Biochemist: The target is a heavy metal-responsive transcriptional regulator from Actinomycetota, possibly just one domain of it: MLIGQLAERAGVNPKTIRYYEEIGILAAPERTHAGYRVYDESNVELVTFVKAAQRLGLRLDEIKEILAFRERGEQPCAYVRDVLRREVGEIDDRIAELQRLRDELSALDRLADAEPGPGDGDSGPCPLIGHARESPRTARTP

The starting binder is a nanobody: EVQLVESGGGVVQPGGSLRLSCVASRINVGFSSMAWYRQTPGNQRDWLATINFFGELNYADSVKGRFTVSRDNAKNTVYLQMNSLRPEDTALYYCRDLWLNYWGQGTLVTVSS

Co-folded model of the target and the binder:
């Protein structure tokens, strides 16, 4: 099958398949006499596997290591277990950080309730703006 | 060597149900992508359902909503629950390990009145 058929079967766009080849996740494909990339059913399963692994947050080096087990005719049972434990630990850390952020925002909201400012129309900015400057910046990137 | 043994095939009337089993040896089904296929005489094997390495389920449109794939890691077994069977579901059903590319021998399902 050609790259367009592989992309459709695996639920990705062809650019994703080319990216996987470029970074070494997929081996260089066989080509027709006209030079077109040729793929088979094993490629559909492989692309689907990589897509699922990335969605779960596995790093490219981890995905390559798992696939190296497959090339050796082996199952990566212990390695995958270790990777998943690390991923869960990282998620737990992020949950704790997000919980701290939530608590900080709740505290700011309580300050707004405790200060029913009579807001003088010529006095300047809202009291919450001043308190917001003191708040730590949030980490929004994964 | 990996061995996959299908069972649970048989004769059933239209609208009936069957559950196929695929017992694996020398491979851990929990660390593989496992698939079900079927074949009618003179045709290629058709993909039906996959439970992938991470437990995600995928189905062919022809069986979606009627068939369910699952696995039991403690028994090292993959199942295909087939409901609302139709005469066109008559085929030889195969289990396949997609990680190391092994096939079972097949189990026959016949749907006829």
């Amino acid at each position: 099958m050609l790259i367009g058929q592989l992309a459709e079967r695996a639920g990705v766009n062809p650019k994703t398949i080319r990216y996987y080849e470029e970074i070494g996740i997929l081996a260089a494909p066989e080509r027709t006499h006209a030079g077109y990339r040729v793929y088979d059913e094993s490629n559909v399963e492989l692309v689907t596997f990589v897509k699922a692994a990335q969605r779960l947050g596995l790093r490219l080096d981890e995905i390559k290591e798992i696939l190296a087990f497959r090339e050796r005719g082996e199952q990566p049972c212990a390695y995958v277990r270790d990777v998943l434990r690390r991923e869960v630990g990282e998620i737990d850390d992020r949950i704790a950080e997000l919980q701290r952020l939530r608590d900080e925002l709740s505290a700011l909201d309580r300050l707004a309730d405790a200060e029913p400012g009579p807001g003088d129309g010529d006095s300047g900015p809202c009291p919450l703006i001043g308190h917001a400057r003191e708040s730590p910046r949030t980490a929004r990137t994964p | 060597e990996v061995q996959l043994v299908e069972s649970g095939g048989g004769v059933v009337q239209p609208g009936g149900s069957l559950r196929l089993s695929c017992v694996a040896s020398r491979i851990n089904v929990g660390f593989s992508s496992m698939a079900w296929y079927r074949q009618t005489p003179g045709n290629q094997r058709d993909w039906l359902a996959t439970i992938n390495f991470f437990g995600e389920l995928n189905y062919a449109d022809s069986v979606k909503g009627r068939f369910t794939v699952s696995r039991d890691n403690a028994k090292n077994t993959v199942y295909l629950q087939m409901n609302s069977l139709r005469p066109e579901d008559t085929a030889l059903y195969y289990c396949r390990d997609l990680w190391l590319n092994y096939w079972g021998q097949g189990t026959l399902v016949t749907v006829s009145s």

Where does it sit?

Structural biologist: On a largely helical surface of the target, with Glu45, Phe49, Ala52, Ile66, Arg70 and Val80, plus a loop from Gly73 to Pro76. Numbering is sequential along each chain, with no antibody scheme. All structures and binding effects here are computed, and no binder has been made or tested.

Biochemist: The first step changes the binder's Phe31 to Tyr and Glu56 to Ile. Phe31, in CDR1, lies against target Cys77 and Val80, with a backbone hydrogen bond to Gln75. Glu56, in CDR2, forms a salt bridge with target Arg55. What do you predict for engagement?

Structural biologist: Probably no change, so the starting design remains the current lead. Tyr31 keeps the same contacts, while Ile56 finds no lasting partner. That suggests the salt bridge is dispensable, though the substitutions could offset each other.

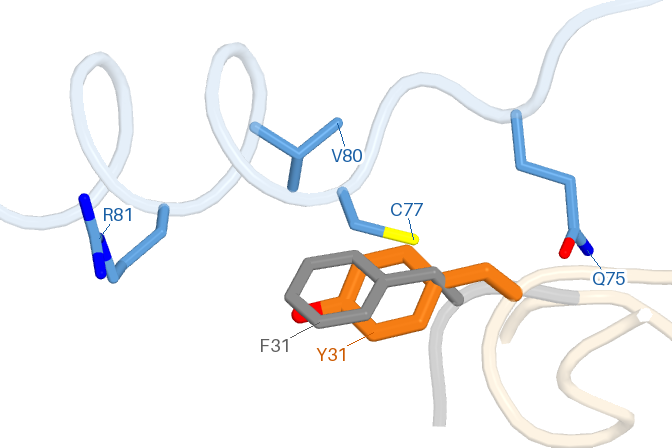
Phe31 to Tyr near target Gln75, Cys77, Val80 and Arg81, with the old side chain gray, the new one orange and target residues blue. These views use one predicted model apiece and draw its polar contacts as dashes; some don't hold up in repeat predictions, and the text doesn't count them.

Biochemist: In CDR2, Asn52 grazes target Ala52, and Phe53 rests on target Phe49, Pro76 and Val80. Does changing Asn52 to Asp and Phe53 to Trp affect binding?

Structural biologist: It seems to: predicted binding weakens sharply, with no reliable placement of the binder. A charge or a larger ring may fit this nonpolar patch poorly, but I can't separate the two.

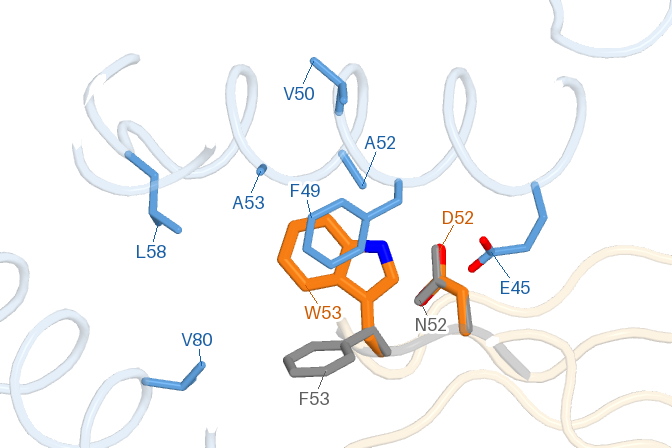
Asn52 to Asp and Phe53 to Trp, overlaid on the earlier pose, near target Phe49, Ala52 and Val80.

Biochemist: In CDR1, Ile27 touches target Gln75, and Ser33 hydrogen-bonds to target Glu45. Do Ile27 to Asn and Ser33 to Tyr gain or lose affinity?

Structural biologist: The variant is predicted to lose a great deal, and its position is uncertain. Tyrosine may crowd the serine's space, or asparagine may pack less well than isoleucine.

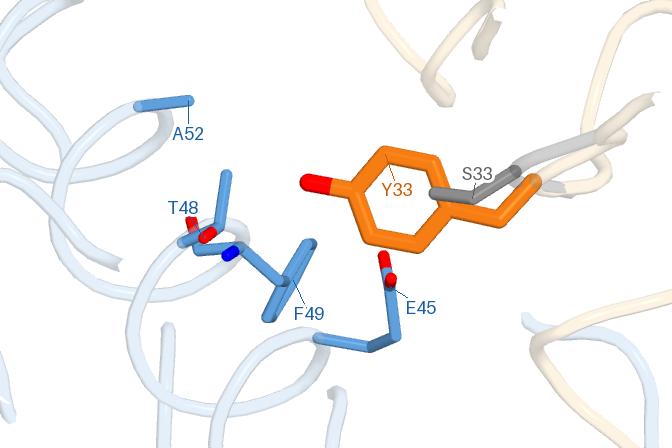
Ser33 to Tyr near target Glu45, Thr48, Phe49 and Ala52.

Biochemist: Evaluate Glu56 to Phe with Trp99 to Phe. Glu56 pairs with target Arg55. Trp99, in CDR3, nestles among target Phe49, Ile66, Arg70 and Pro76, and hydrogen-bonds to Arg70 through its own backbone and to the backbone of Glu74. Better, worse or equivalent?

Structural biologist: A far worse binder by prediction, with no trustworthy pose. Losing Glu56 seemed tolerable earlier, so I suspect position 99: phenylalanine is smaller and lacks the indole NH donor.

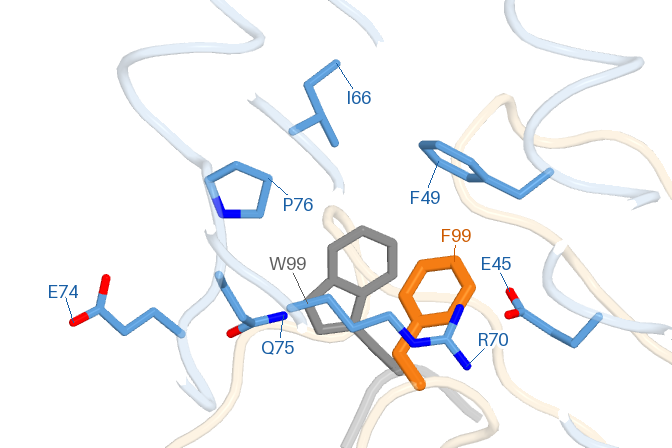
Trp99 to Phe, overlaid on the earlier pose, near target Phe49, Ile66, Arg70, Glu74 and Pro76.

Biochemist: Leu98, in CDR3, leans on target Glu45, and its backbone hydrogen-bonds to Arg70. Predict the consequence of Leu98 to Trp.

Structural biologist: Probably stronger engagement, and this becomes the current lead. Trp98 keeps the backbone bond, spreads over target Ser42, Glu45, Leu46, Phe49 and Arg70, and hydrogen-bonds to Ser42 and its backbone. The binder's Thr50 now bonds to Glu45, while its Ser33 draws back. The indole likely fills space that leucine left open and adds a polar anchor.

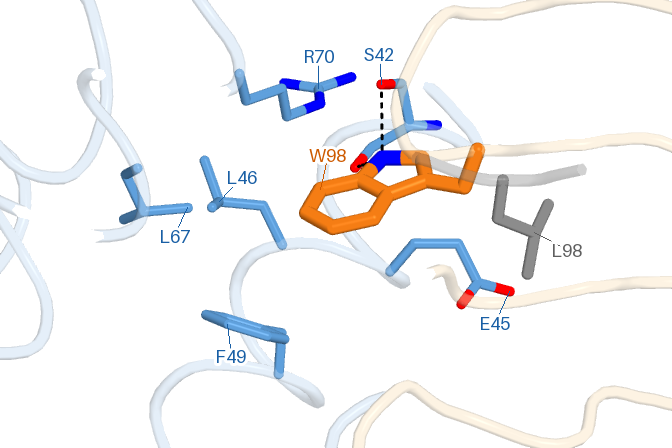
Leu98 to Trp near target Ser42, Glu45, Leu46, Phe49 and Arg70.

Biochemist: Back to Phe53, on target Phe49, Pro76 and Val80. Does Phe53 to Tyr affect binding?

Structural biologist: It seems to: modelled binding weakens. Tyr53 retains only Phe49, and the binder's Trp98 loses its bond to the backbone of target Ser42. The added hydroxyl may be awkward to accommodate in these greasy surroundings.

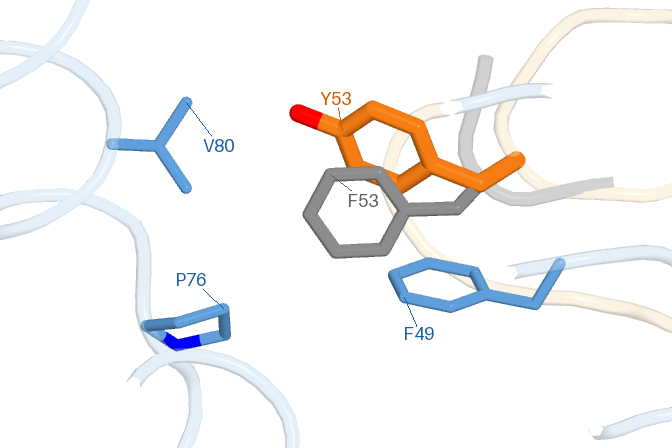
Phe53 to Tyr near target Phe49, Pro76 and Val80.

Biochemist: Leu100, in CDR3, lies against target Gly73. Does Leu100 to Ala gain or lose affinity against the current lead?

Structural biologist: It loses predicted affinity. Ala100 makes no stable contact and the binder shifts. Its Trp99 loses the bond to target Glu74, its Thr50 the bond to Glu45, and its Phe54 the contact with Leu56. Leucine may brace CDR3 against the target's loop, which a methyl group is too short to do.

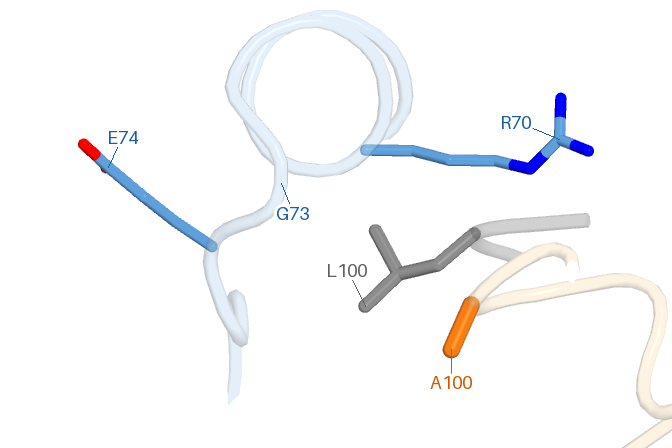
Leu100 to Ala near target Arg70, Gly73 and Glu74.

Biochemist: Evaluate Trp99 to Gln with Leu100 to His. Those residues occupy the target's pocket around Phe49 and Ile66, and cover its Gly73, respectively.

Structural biologist: A much worse binder is expected, and no convincing complex emerges. Both substitutions make CDR3 more polar, which plausibly costs hydrophobic packing, though their shares are unknown.

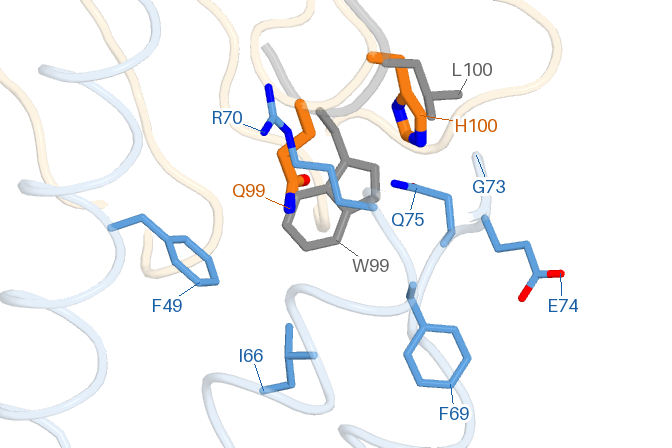
Trp99 to Gln and Leu100 to His, overlaid on the earlier pose, near target Phe49, Ile66, Arg70 and Gly73.

Biochemist: Ser33 now only brushes target Glu45, while Trp98 reaches from target Ser42 to Arg70. What follows from Ser33 to Thr with Trp98 to Tyr?

Structural biologist: Probably weaker engagement. Thr33 stays as marginal as serine, but Tyr98 holds only Glu45, and the binder's Thr50 loses its bond to that residue. The lost contacts point to position 98, where a phenol apparently can't stand in for the indole.

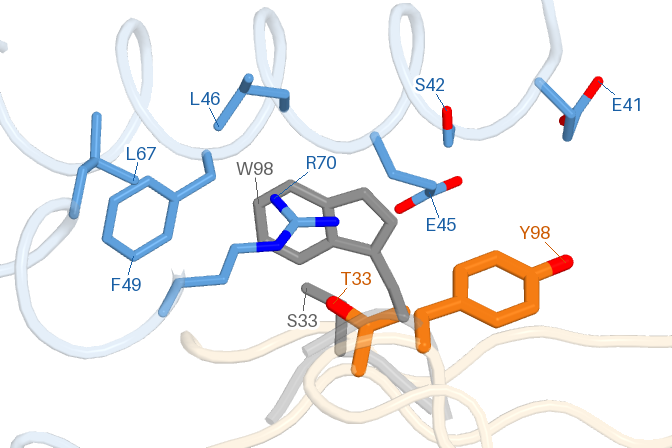
Ser33 to Thr and Trp98 to Tyr near target Ser42, Glu45, Leu46, Phe49 and Arg70.

Biochemist: Take Ser33 to His, at that light contact with target Glu45, and Trp99 to Thr, in the target's Phe49 pocket. Is binding affected?

Structural biologist: It seems so: computed binding falls steeply, and the pose can't be trusted. Threonine would leave much of the pocket empty, and histidine might add crowding.

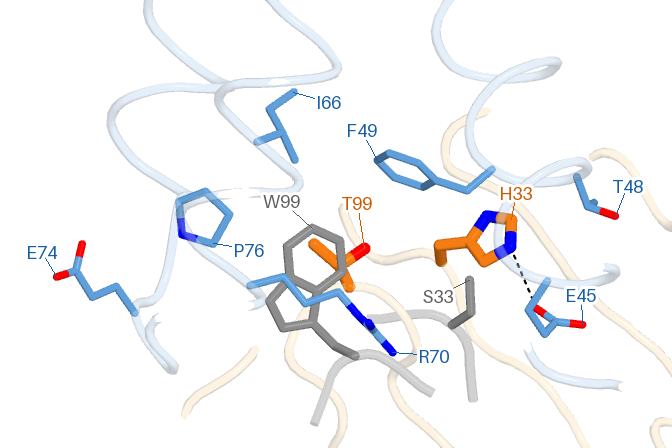
Ser33 to His and Trp99 to Thr near target Glu45, Phe49, Ile66 and Arg70.

Biochemist: Asn28, in CDR1, makes a backbone hydrogen bond to target Gln75, and Phe53 still covers target Phe49, Pro76 and Val80. Do Asn28 to Gln and Phe53 to Met gain or lose affinity?

Structural biologist: They gain predicted affinity, and both carry forward in the current lead. Gln28 keeps the backbone bond, while Met53 holds only Phe49. The binder's Phe31 picks up target Arg81 and its Glu56 picks up Ala52, though its Trp98 slips off Phe49. Tyr53 had equally narrow contacts, so those don't explain the gain. Flexible, nonpolar methionine may let its neighbors settle, but Gln28 could also be responsible.

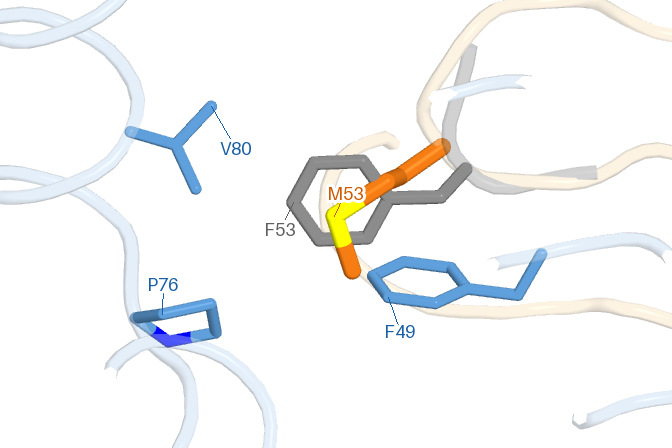
Phe53 to Met near target Phe49, Pro76 and Val80.

Biochemist: Evaluate Gln28 to Asn with Trp98 to Leu, restoring the original residues at the contacts with target Gln75 and around target Ser42, Leu46 and Arg70.

Structural biologist: A worse binder in the model. Asn28 loses steady contact, and Leu98 sits on target Glu41, Ser42 and Glu45 without the hydrogen bonds. The binder moves: its Arg96 gains a salt bridge to target Asp40, but its Ile27 and Phe31 let go of Gln75. This fits Trp98 steadying the pose, though position 28 changes too.

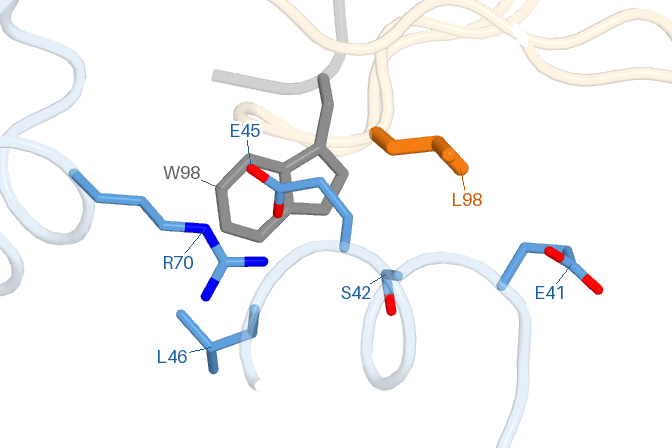
Trp98 to Leu near target Glu41, Ser42, Glu45, Leu46 and Arg70.

Biochemist: Gln28 bonds to target Gln75, and Trp99's pocket now includes target Leu67 and Gln75. Predict the consequence of Gln28 to His with Trp99 to Asp.

Structural biologist: Probably much weaker engagement. His28 preserves the backbone bond. Asp99 forms a salt bridge with target Arg70, but gives up the rest of the pocket and sits near the like charge of Glu45. The binder's Phe31, Thr50 and Trp98 also lose hydrogen bonds. An ion pair seems a poor trade for a buried indole.

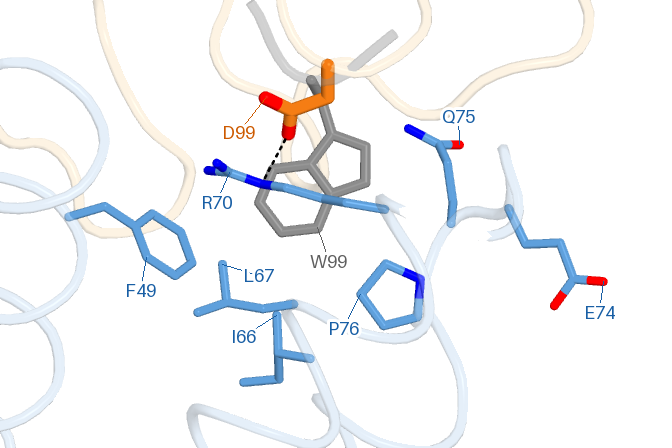
Trp99 to Asp near target Phe49, Ile66, Leu67, Arg70 and Pro76.

Biochemist: In CDR2, Asn52 skims target Thr48, Phe49 and Ala52, while Phe54 lies among target Phe49, Ala52, Ala53, Leu56 and Leu58. Does Asn52 to Gly with Phe54 to Trp affect binding?

Structural biologist: It seems to: predicted binding improves, making this the current lead. Trp54 keeps those partners, reaches target Ile66 and Val80, and hydrogen-bonds to the backbone of Phe49. The binder's Trp98 regains Phe49 but packs less on Ser42. The indole probably fills this hydrophobic hollow better. Gly52 has no lasting contact, but may give the loop room, so the credit stays with the pair.

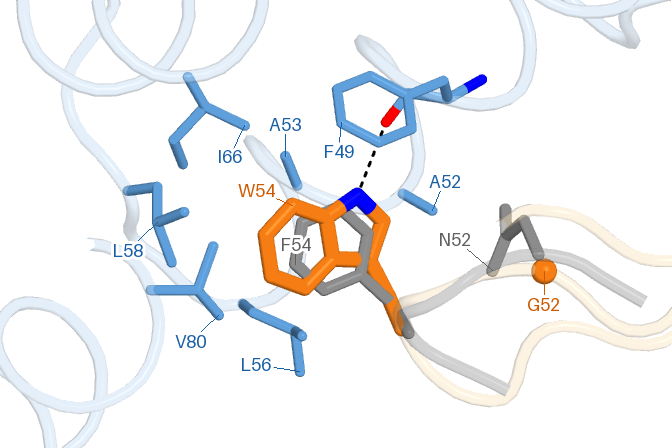
Asn52 to Gly and Phe54 to Trp near target Phe49, Ala52, Ala53, Leu56, Leu58, Ile66 and Val80.

Biochemist: The binder's Asn58, in CDR2, grazes target Thr48, and its Leu100 now rests on target Gly73 and Glu74. Do Asn58 to Asp and Leu100 to His gain or lose affinity?

Structural biologist: The predicted loss is large. Asp58 only brushes target Arg9, His100 has no stable partner, and the binder's Ile27, Gln28 and Phe31 all release target Gln75. As with alanine, removing leucine may loosen the hold on the target's loop, although the new charge could contribute.

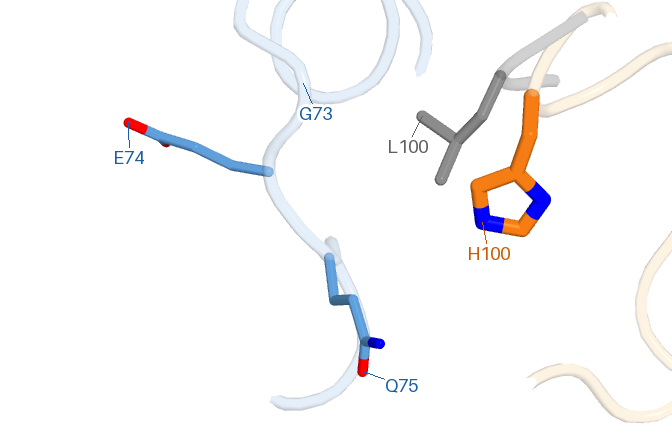
Leu100 to His near target Gly73, Glu74 and Gln75.

Biochemist: Which design comes out best overall?

Structural biologist: The one carrying Asn28 to Gln, Asn52 to Gly, Phe53 to Met, Phe54 to Trp and Leu98 to Trp. It has a confidently modelled interface and is predicted to bind far better than the start: EVQLVESGGGVVQPGGSLRLSCVASRIQVGFSSMAWYRQTPGNQRDWLATIGMWGELNYADSVKGRFTVSRDNAKNTVYLQMNSLRPEDTALYYCRDWWLNYWGQGTLVTVSS

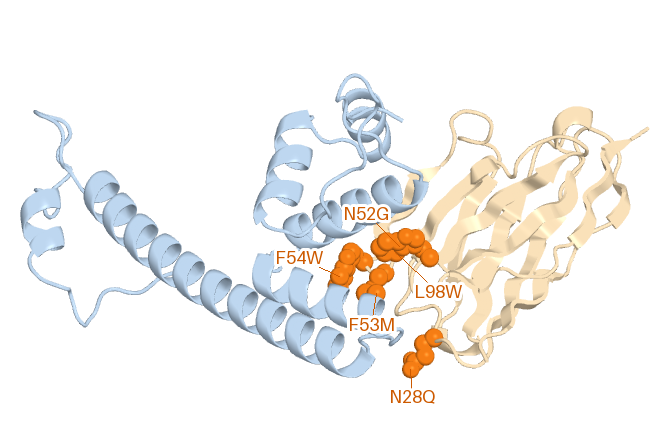
The final complex, with the target pale blue, the binder pale orange and side chains that differ from the start as orange spheres.

Biochemist: So what does this target want from a binder?

Structural biologist: The predictions favor tryptophans around target Phe49, combining broad packing with hydrogen bonding. The binder's Trp54 fills the hollow by target Leu56 and Leu58, its Trp98 spans Ser42 to Arg70, and its Trp99 sits between Ile66 and Pro76.

They also favor the binder's Leu100 against the target's loop, a nonpolar residue such as methionine at 53, and CDR1 holding target Gln75 through Ile27 and the backbones of Gln28 and Phe31. The Glu56 salt bridge looks optional.

Avoid smaller or charged replacements for Trp99, leucine or tyrosine at 98, tyrosine at 53, and alanine or histidine at 100. Bulky residues at 33 and aspartate at 52 or 58 are suspect too, though they, like many of these substitutions, appear only in pairs.